A binder for this site on a phage tail protein from Rhodobacterales must handle two kinds of chemistry at once. One is a helical face of small side chains with an arginine at one end, which calls for nonpolar cover and a countercharge. The other is an adjoining stretch of loop rich in serine and proline, whose exposed polar groups need hydrogen-bond partners once water is displaced.

The target sequence is: MTQLVLNALTDHYNRLRLQCYVVPGITQADGGPLEIYYDPPTNAQGNEIQTRAKGNTALTTLYTVLLLAKDKDGNRLFDDSAGTVQALTENVPGRVLTGIAAAIMTFSDGAKLGNSSSPAPTPDLSTG

The starting nanobody is: QVKLEESGGGLVQAGGSLRLSCAASGSTDGINVMGWFRQAPGKEREFVADIFFVFNAIYYADSVKGRFTIYRDNYKNTVYLQMNSLKPEDTAVYYCNARKLRINAEYWGQGTQVTVSS

Backbone model:
């Protein structure tokens, strides 16, 4: 019974790997949108993030992105080096990091695709 | 389907104040971020402020820091933008924005006009 339940939970987790978050307003060199991939956070990863961040919100978002953000092939985007931490802290707007971290940390197993979006309204300049 | 309804826009003298409201209705489960953008005539839409529900993180564009305050109703799907010390360059249509980050969904209101006269 224990092994059958563990197998089912593990299979469920494996089907949820490589979720995608499209970062608003940022394009890559090839002209396509910036896409950040991630697996659903595990308890072990959550514990490591909490340990490193010690309750600091900015550090929580930093370590969420640093440890969990992946490319489309499932490889980590960022290493743990002091240079990488400094670059994310100093050269990336905090709002951008927070958006990525929020997408990762609010994952639920319901949907993988945006299926409900409305276009931005265009101002009507003719009625001024 | 999420519907965003802005209110509170209008005409005000420079140095004055307005408060914008945005109420979300419909399929609001899963909204994680709400905020405000603005677009002046002939310019591109620009970020003003947002609030991330998960971390209680609030961000402002540099041009409005110290003058504008975004806040959220404790009971949810309404956000407000208190705009103080208004300047003529704040004149724009202000759009409410809401996002469900998990499914990459984004929703916009129809906009409310704010006009600041000299």
């Amino acid at each position: 019974m224990t092994q059958l339940v563990l197998n089912a939970l593990t299979d469920h987790y494996n089907r949820l790997r490589l979720q995608c978050y499209v970062v608003p307003g940022i394009t890559q060199a090839d002209g396509g949108p910036l896409e950040i991939y991630y697996d659903p956070p595990t308890n072990a990863q959550g514990n490591e993030i909490q340990t490193r961040a010690k309750g600091n919100t900015a550090l929580t978002t930093l370590y969420t992105v640093l440890l969990l953000a992946k490319d489309k092939d499932g490889n980590r985007l960022f290493d743990d080096s002091a240079g990488t931490v400094q670059a994310l802290t100093e050269n990336v707007p905090g709002r951008v990091l927070t958006g990525i971290a929020a997408a990762i940390m609010t994952f639920s197993d319901g949907a993988k695709l945006g299926n409900s979006s409305s276009p931005a309204p265009t101002p009507d300049l003719s009625t001024g | 389907q999420v519907k965003l309804e802005e209110s509170g826009g209008g005409l005000v003298q420079a140095g004055g104040s307005l408060r914008l409201s945005c109420a979300a209705s419909g399929s609001t489960d899963g909204i994680n971020v709400m905020g405000w953008f603005r677009q002046a005539p002939g310019k591109e839409r620009e970020f003003v402020a947002d609030i991330f529900f998960v971390f209680n993180a609030i961000y402002y564009a540099d041009s409005v820091k110290g003058r504008f305050t975004i806040y959220r109703d404790n009971y949810k799907n309404t956000v407000y933008l208190q705009m103080n010390s208004l300047k003529p360059e704040d004149t724009a249509v202000y759009y409410c924005n809401a996002r469900k980050l998990r499914i990459n969904a984004e929703y916009w209101g129809q906009g409310t006009q704010v006009t600041v006269s000299s």

Residues are numbered sequentially along each chain, without an antibody numbering scheme. All structures here are computed, and every statement about binding is a prediction drawn from a modelled interface, with nothing measured.

At the start, the binder's CDR2 lays F52, F55 and Y59 along the target helix, and its D50 forms a salt bridge with target R95. CDR3 follows the helix into the loop, while framework residues meet target P121 and P123. This design is the current lead, and all substitutions are in the binder.

The first candidate is Y59→T/E106→N, and the modelled interaction gets much weaker, with no reliable binding pose. In the lead, Y59 lies against target G94, R95 and T98 and hydrogen-bonds to G94 and T98, a reach threonine probably lacks. CDR3's E106 binds target S117 through its backbone, which asparagine retains, but the two effects cannot be separated.

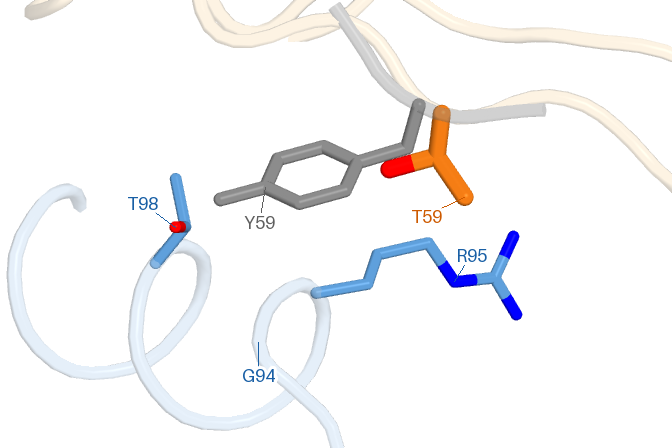
Y59→T beside target G94, R95 and T98, with the old side chain gray, the new one orange and target residues blue. The close-ups each come from a single predicted structure, whose polar contacts are dashed; a bond that most other predictions lack is treated as absent in the text.

With V54→P/N104→I, the modelled interaction weakens sharply and the model cannot place the binder with certainty. V54 in CDR2 rests on target T106, while N104 in CDR3 only grazes the strand at target C20 to V22. Proline may distort its loop, and isoleucine offers the strand no side-chain hydrogen bonds.

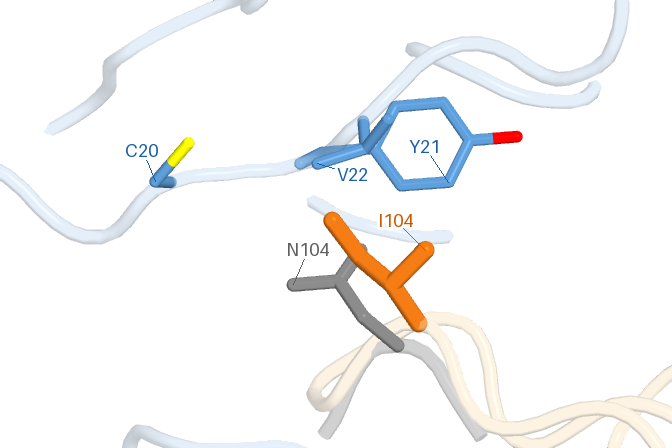
N104→I overlaid on the lead's pose, near target C20, Y21 and V22.

A57→S/I103→Y makes the modelled interaction stronger. Position 57 in CDR2 hardly meets target T98 with either side chain. In CDR3, I103 only skims target N115, whereas tyrosine lies against G110 and N115 and hydrogen-bonds to S108 and the G110 backbone. A long side chain with a polar tip plausibly suits this loop. Both substitutions enter the current lead.

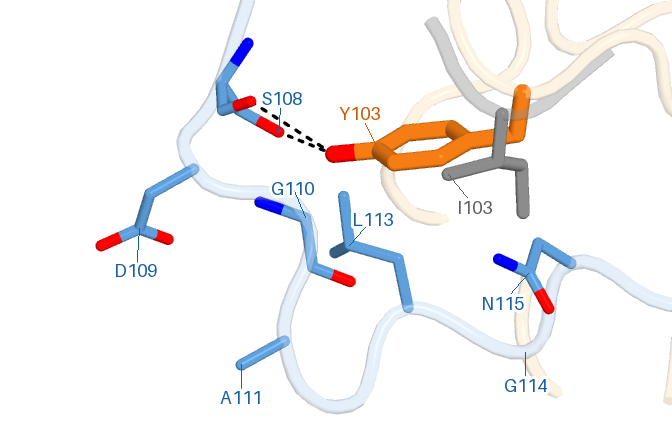
I103→Y with the target loop, including S108, G110 and N115.

Next comes R102→L/N104→W, which greatly weakens the modelled interaction and leaves its geometry uncertain. The lead's R102 lies against target F107 and S108, and its N104 now hydrogen-bonds to the backbone of target C20 and V22. Leucine has no polar group, and tryptophan is probably too bulky to stand in for the small amide.

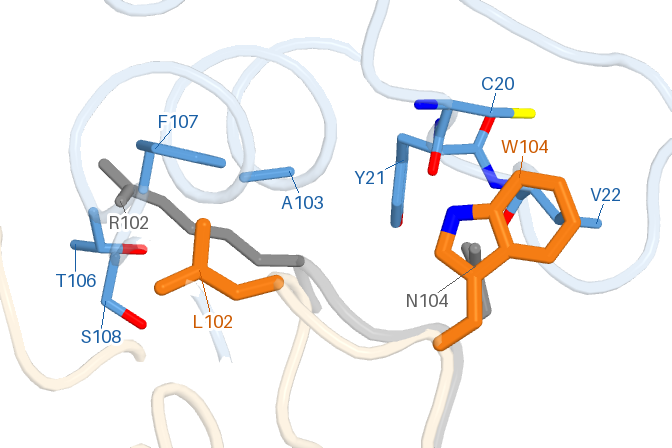
R102→L/N104→W overlaid on the lead's pose, with target C20 to V22, F107 and S108.

For F52→E/F55→N, the modelled interaction is far weaker, and no dependable pose emerges. Binder F52 covers target R95, T98 and G99, and F55 covers A101 and A102. Glycine and alanine leave room for flat rings, and polar replacements presumably give up that nonpolar burial.

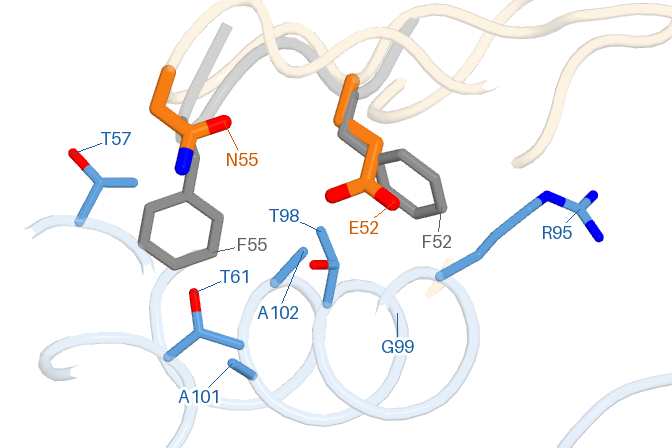
F52→E/F55→N overlaid on the lead's pose, with target R95, T98, G99, A101 and A102.

S57→D/Y59→F gives a weaker modelled interaction. D57 gains a hydrogen bond to target T98, while F59 keeps the ring contacts but loses the bonds to target G94 and T98. The cost could lie in desolvating the aspartate or in removing the hydroxyl; this pair cannot tell us which.

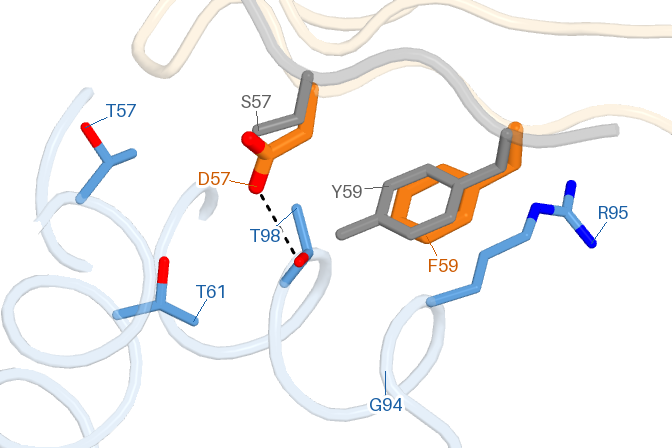
S57→D/Y59→F near target G94, R95 and T98.

Under D50→Y/R102→G, the modelled interaction becomes much weaker, without a trustworthy pose. Tyrosine cannot reproduce D50's salt bridge to target R95. Glycine removes the side chain lying against target F107 and S108 and may also loosen CDR3.

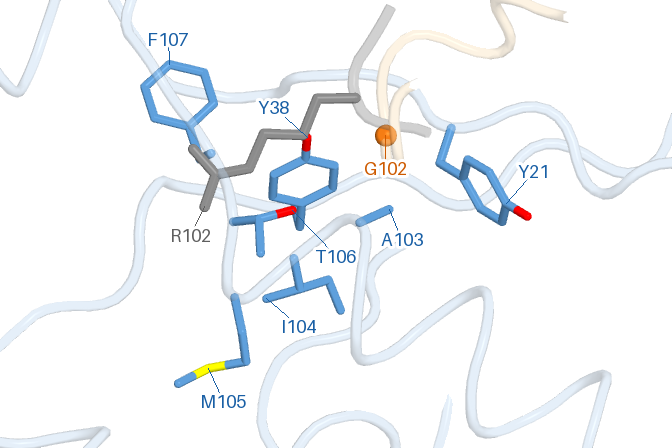
R102→G overlaid on the lead's pose, near target A103, T106 and F107.

The modelled interaction weakens with V54→L/L101→V. Position 54 moves from target A102 and T106 to M105, and the neighbouring binder F55 leaves A101 and A102. In CDR3, the shorter V101 still touches target Y21, A102 and A103 but misses G99. Both changes appear to loosen the fit along the helix.

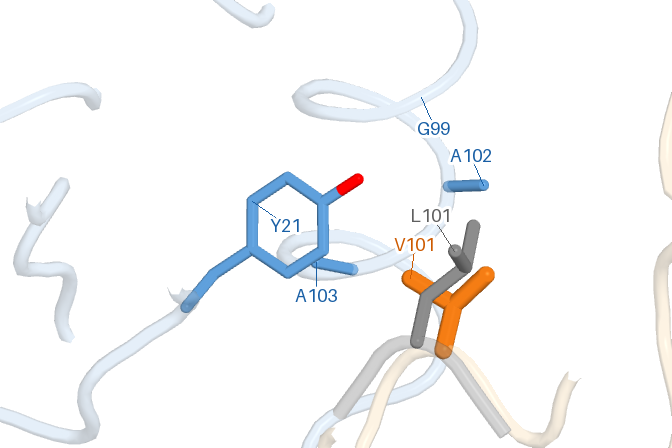
L101→V with target Y21, G99, A102 and A103.

F52→S/Y59→H leaves the modelled interaction far weaker and the binder's placement unresolved. The lead's two rings together cover target G94, R95, T98 and G99. Serine and histidine are smaller and more polar, so much of that cover is probably lost.

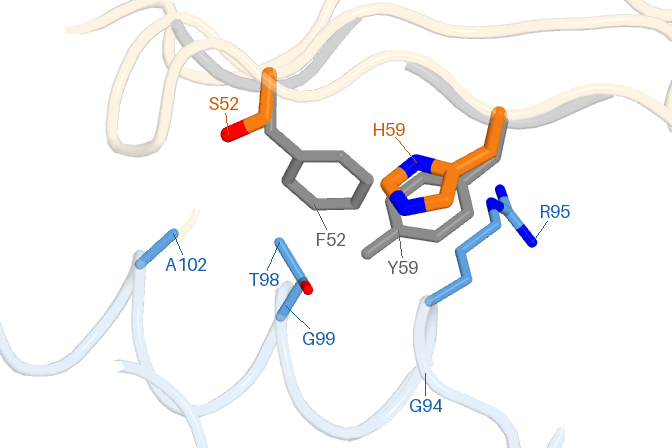
F52→S/Y59→H overlaid on the lead's pose, with target G94, R95, T98 and G99.

With Y59→W/R102→S, the modelled interaction gets much stronger. W59 covers the same target residues as tyrosine, without its hydrogen bonds. S102 keeps arginine's contacts with target F107 and S108 and adds hydrogen bonds to T106 and the backbone of A103 and F107. A short hydroxyl side chain seems well suited to the exposed backbone where the helix ends. This candidate becomes the current lead.

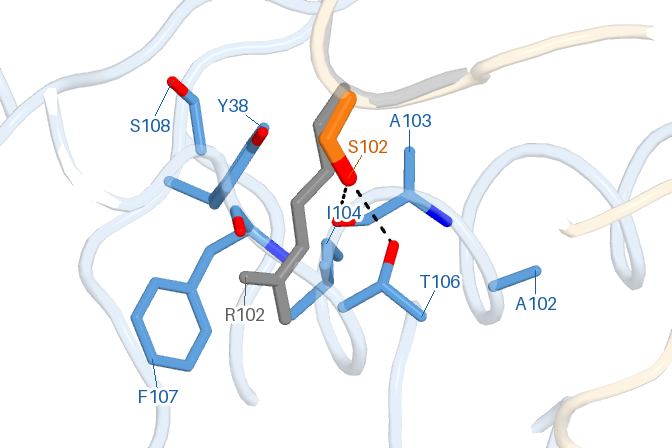
R102→S with target A103, T106, F107 and S108.

The pair S57→T/L101→Y weakens the modelled interaction greatly. T57 settles against target T98, and Y101 keeps Y21, G99 and A103 while losing A102, which binder F52 picks up. The ring may fit leucine's space poorly, but these modest contact changes do not explain so large a drop.

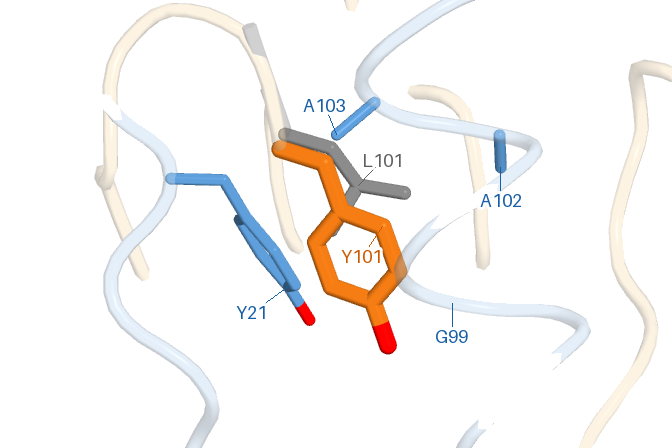
L101→Y with target Y21, G99, A102 and A103.

Y103→L/N104→R produces a much weaker modelled interaction. Y103 lies against target S108, K112 and N115, whereas leucine scarcely reaches the loop. R104 still touches target V22 but loses asparagine's backbone hydrogen bonds to C20 and V22. CDR3 thus appears to lose two neighbouring anchors together.

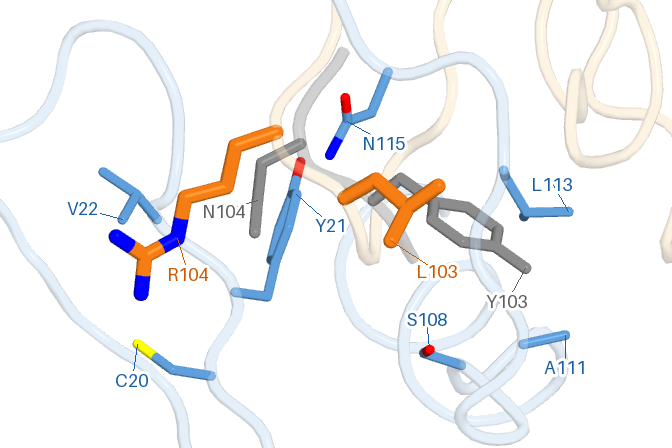
Y103→L/N104→R with target C20 to V22, S108 and N115.

After S102→N/Y103→T, the modelled interaction is weaker. N102 remains well connected, hydrogen-bonding to target Y38, A103 and T106. T103 touches only target L113, so the loss of tyrosine's broad loop contact is the likelier cause, though it is not isolated.

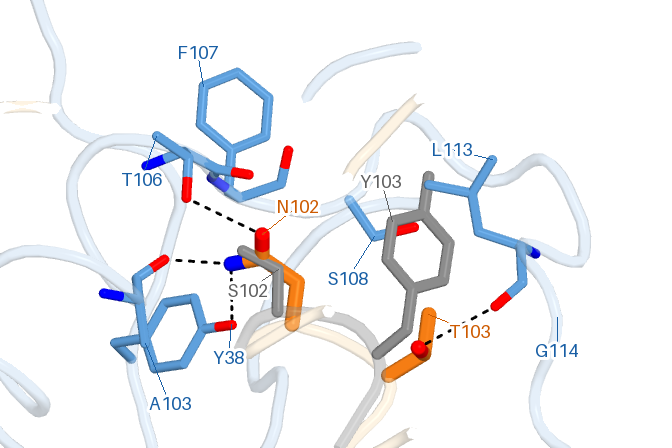
S102→N/Y103→T with target Y38, A103, T106, S108 and L113.

N32→L/S102→A makes the modelled interaction far weaker, and the pose shifts. In CDR1, N32 hydrogen-bonds to target T106; leucine instead lies against Y21, A102 and A103. A102 of the binder makes no lasting contact, and framework R45 loses its bond to target P121. The polar contacts around target T106 probably help hold the binder in register.

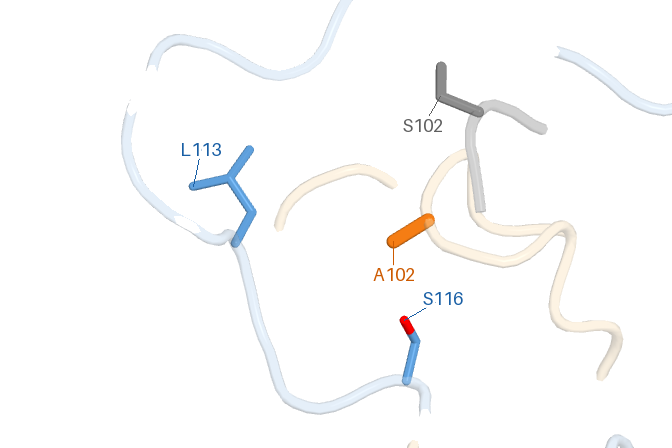
S102→A with the earlier binder overlaid on the candidate's pose, and target L113 and S116.

With F53→Y/W59→Y, the modelled interaction is essentially unchanged, and the current lead stays. Position 53 in CDR2 has no persistent target contact either way, and Y59 regains its hydrogen bonds to target G94 and T98. Either large ring therefore seems to serve at 59, which suggests that S102 supplies most of the gain from Y59→W/R102→S.

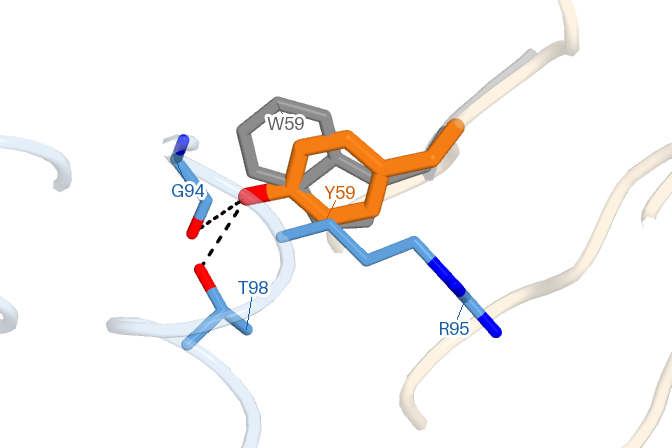
W59→Y with target G94, R95 and T98.

D29→R/V54→F strengthens the modelled interaction. D29 in CDR1 has no stable partner, whereas arginine forms a salt bridge with target D109. F54 keeps target T106 and takes over M105 from binder F55. Charge pairing and wider nonpolar cover could each contribute, and both substitutions are carried into the current lead.

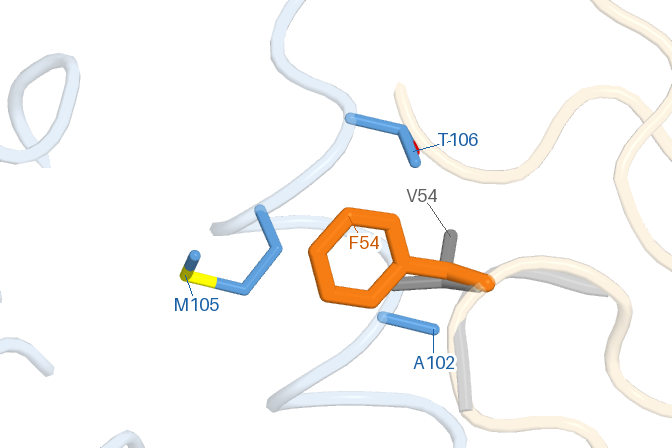
V54→F with target A102, M105 and T106.

With Y103→K/N104→K, the modelled interaction gets much weaker. K103 touches target L113 but lacks the hydrogen bonds Y103 now makes to S108 and D109. K104 loses the bonds to target C20 and V22, and binder R29's salt bridge also disappears. Flexible cations seem poor replacements for these precisely placed neutral groups.

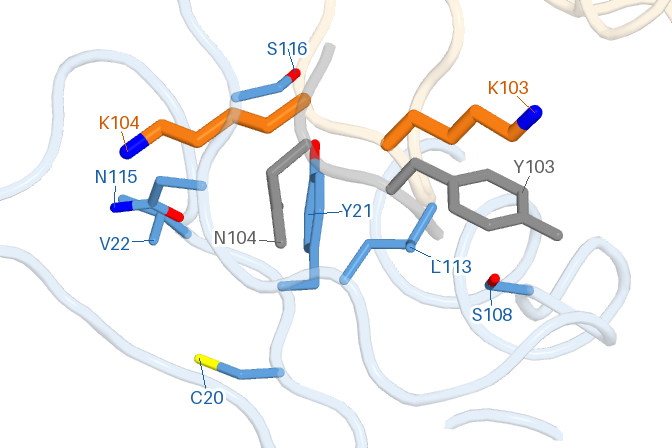
Y103→K/N104→K with target C20 to V22, S108, L113 and N115.

The best design overall carries D29→R/V54→F/A57→S/Y59→W/R102→S/I103→Y. Its modelled interaction is much stronger than that of the start, and its pose is predicted with confidence.

Its sequence is: QVKLEESGGGLVQAGGSLRLSCAASGSTRGINVMGWFRQAPGKEREFVADIFFFFNSIWYADSVKGRFTIYRDNYKNTVYLQMNSLKPEDTAVYYCNARKLSYNAEYWGQGTQVTVSS

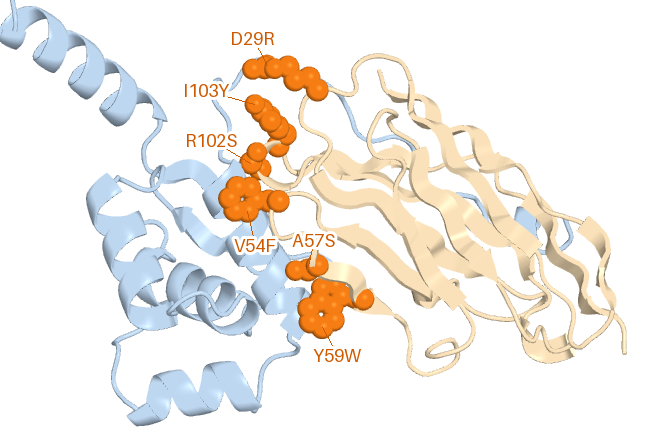
The final complex, with the target pale blue, the binder pale orange and side chains that differ from the start as orange spheres.

Because substitutions come in pairs, the preference at any single position remains an inference. Along the target helix from G94 to T106, the predictions favor broad nonpolar cover: phenylalanine at binder positions 52, 54 and 55, tryptophan or tyrosine at 59, and leucine at 101. They favor countercharges at either end, with binder D50 facing target R95 and binder R29 facing target D109.

Where the target exposes polar groups, the predictions favor neutral hydrogen-bond partners of the proper length. These are binder N32 and a small S102 near target T106, Y103 along the loop at S108 and D109, and N104 against the backbone of C20 and V22. They argue against small or polar replacements for the helix-covering rings, against resizing L101, against nonpolar residues at 102, and against trading Y103 or N104 for aliphatic or long cationic side chains.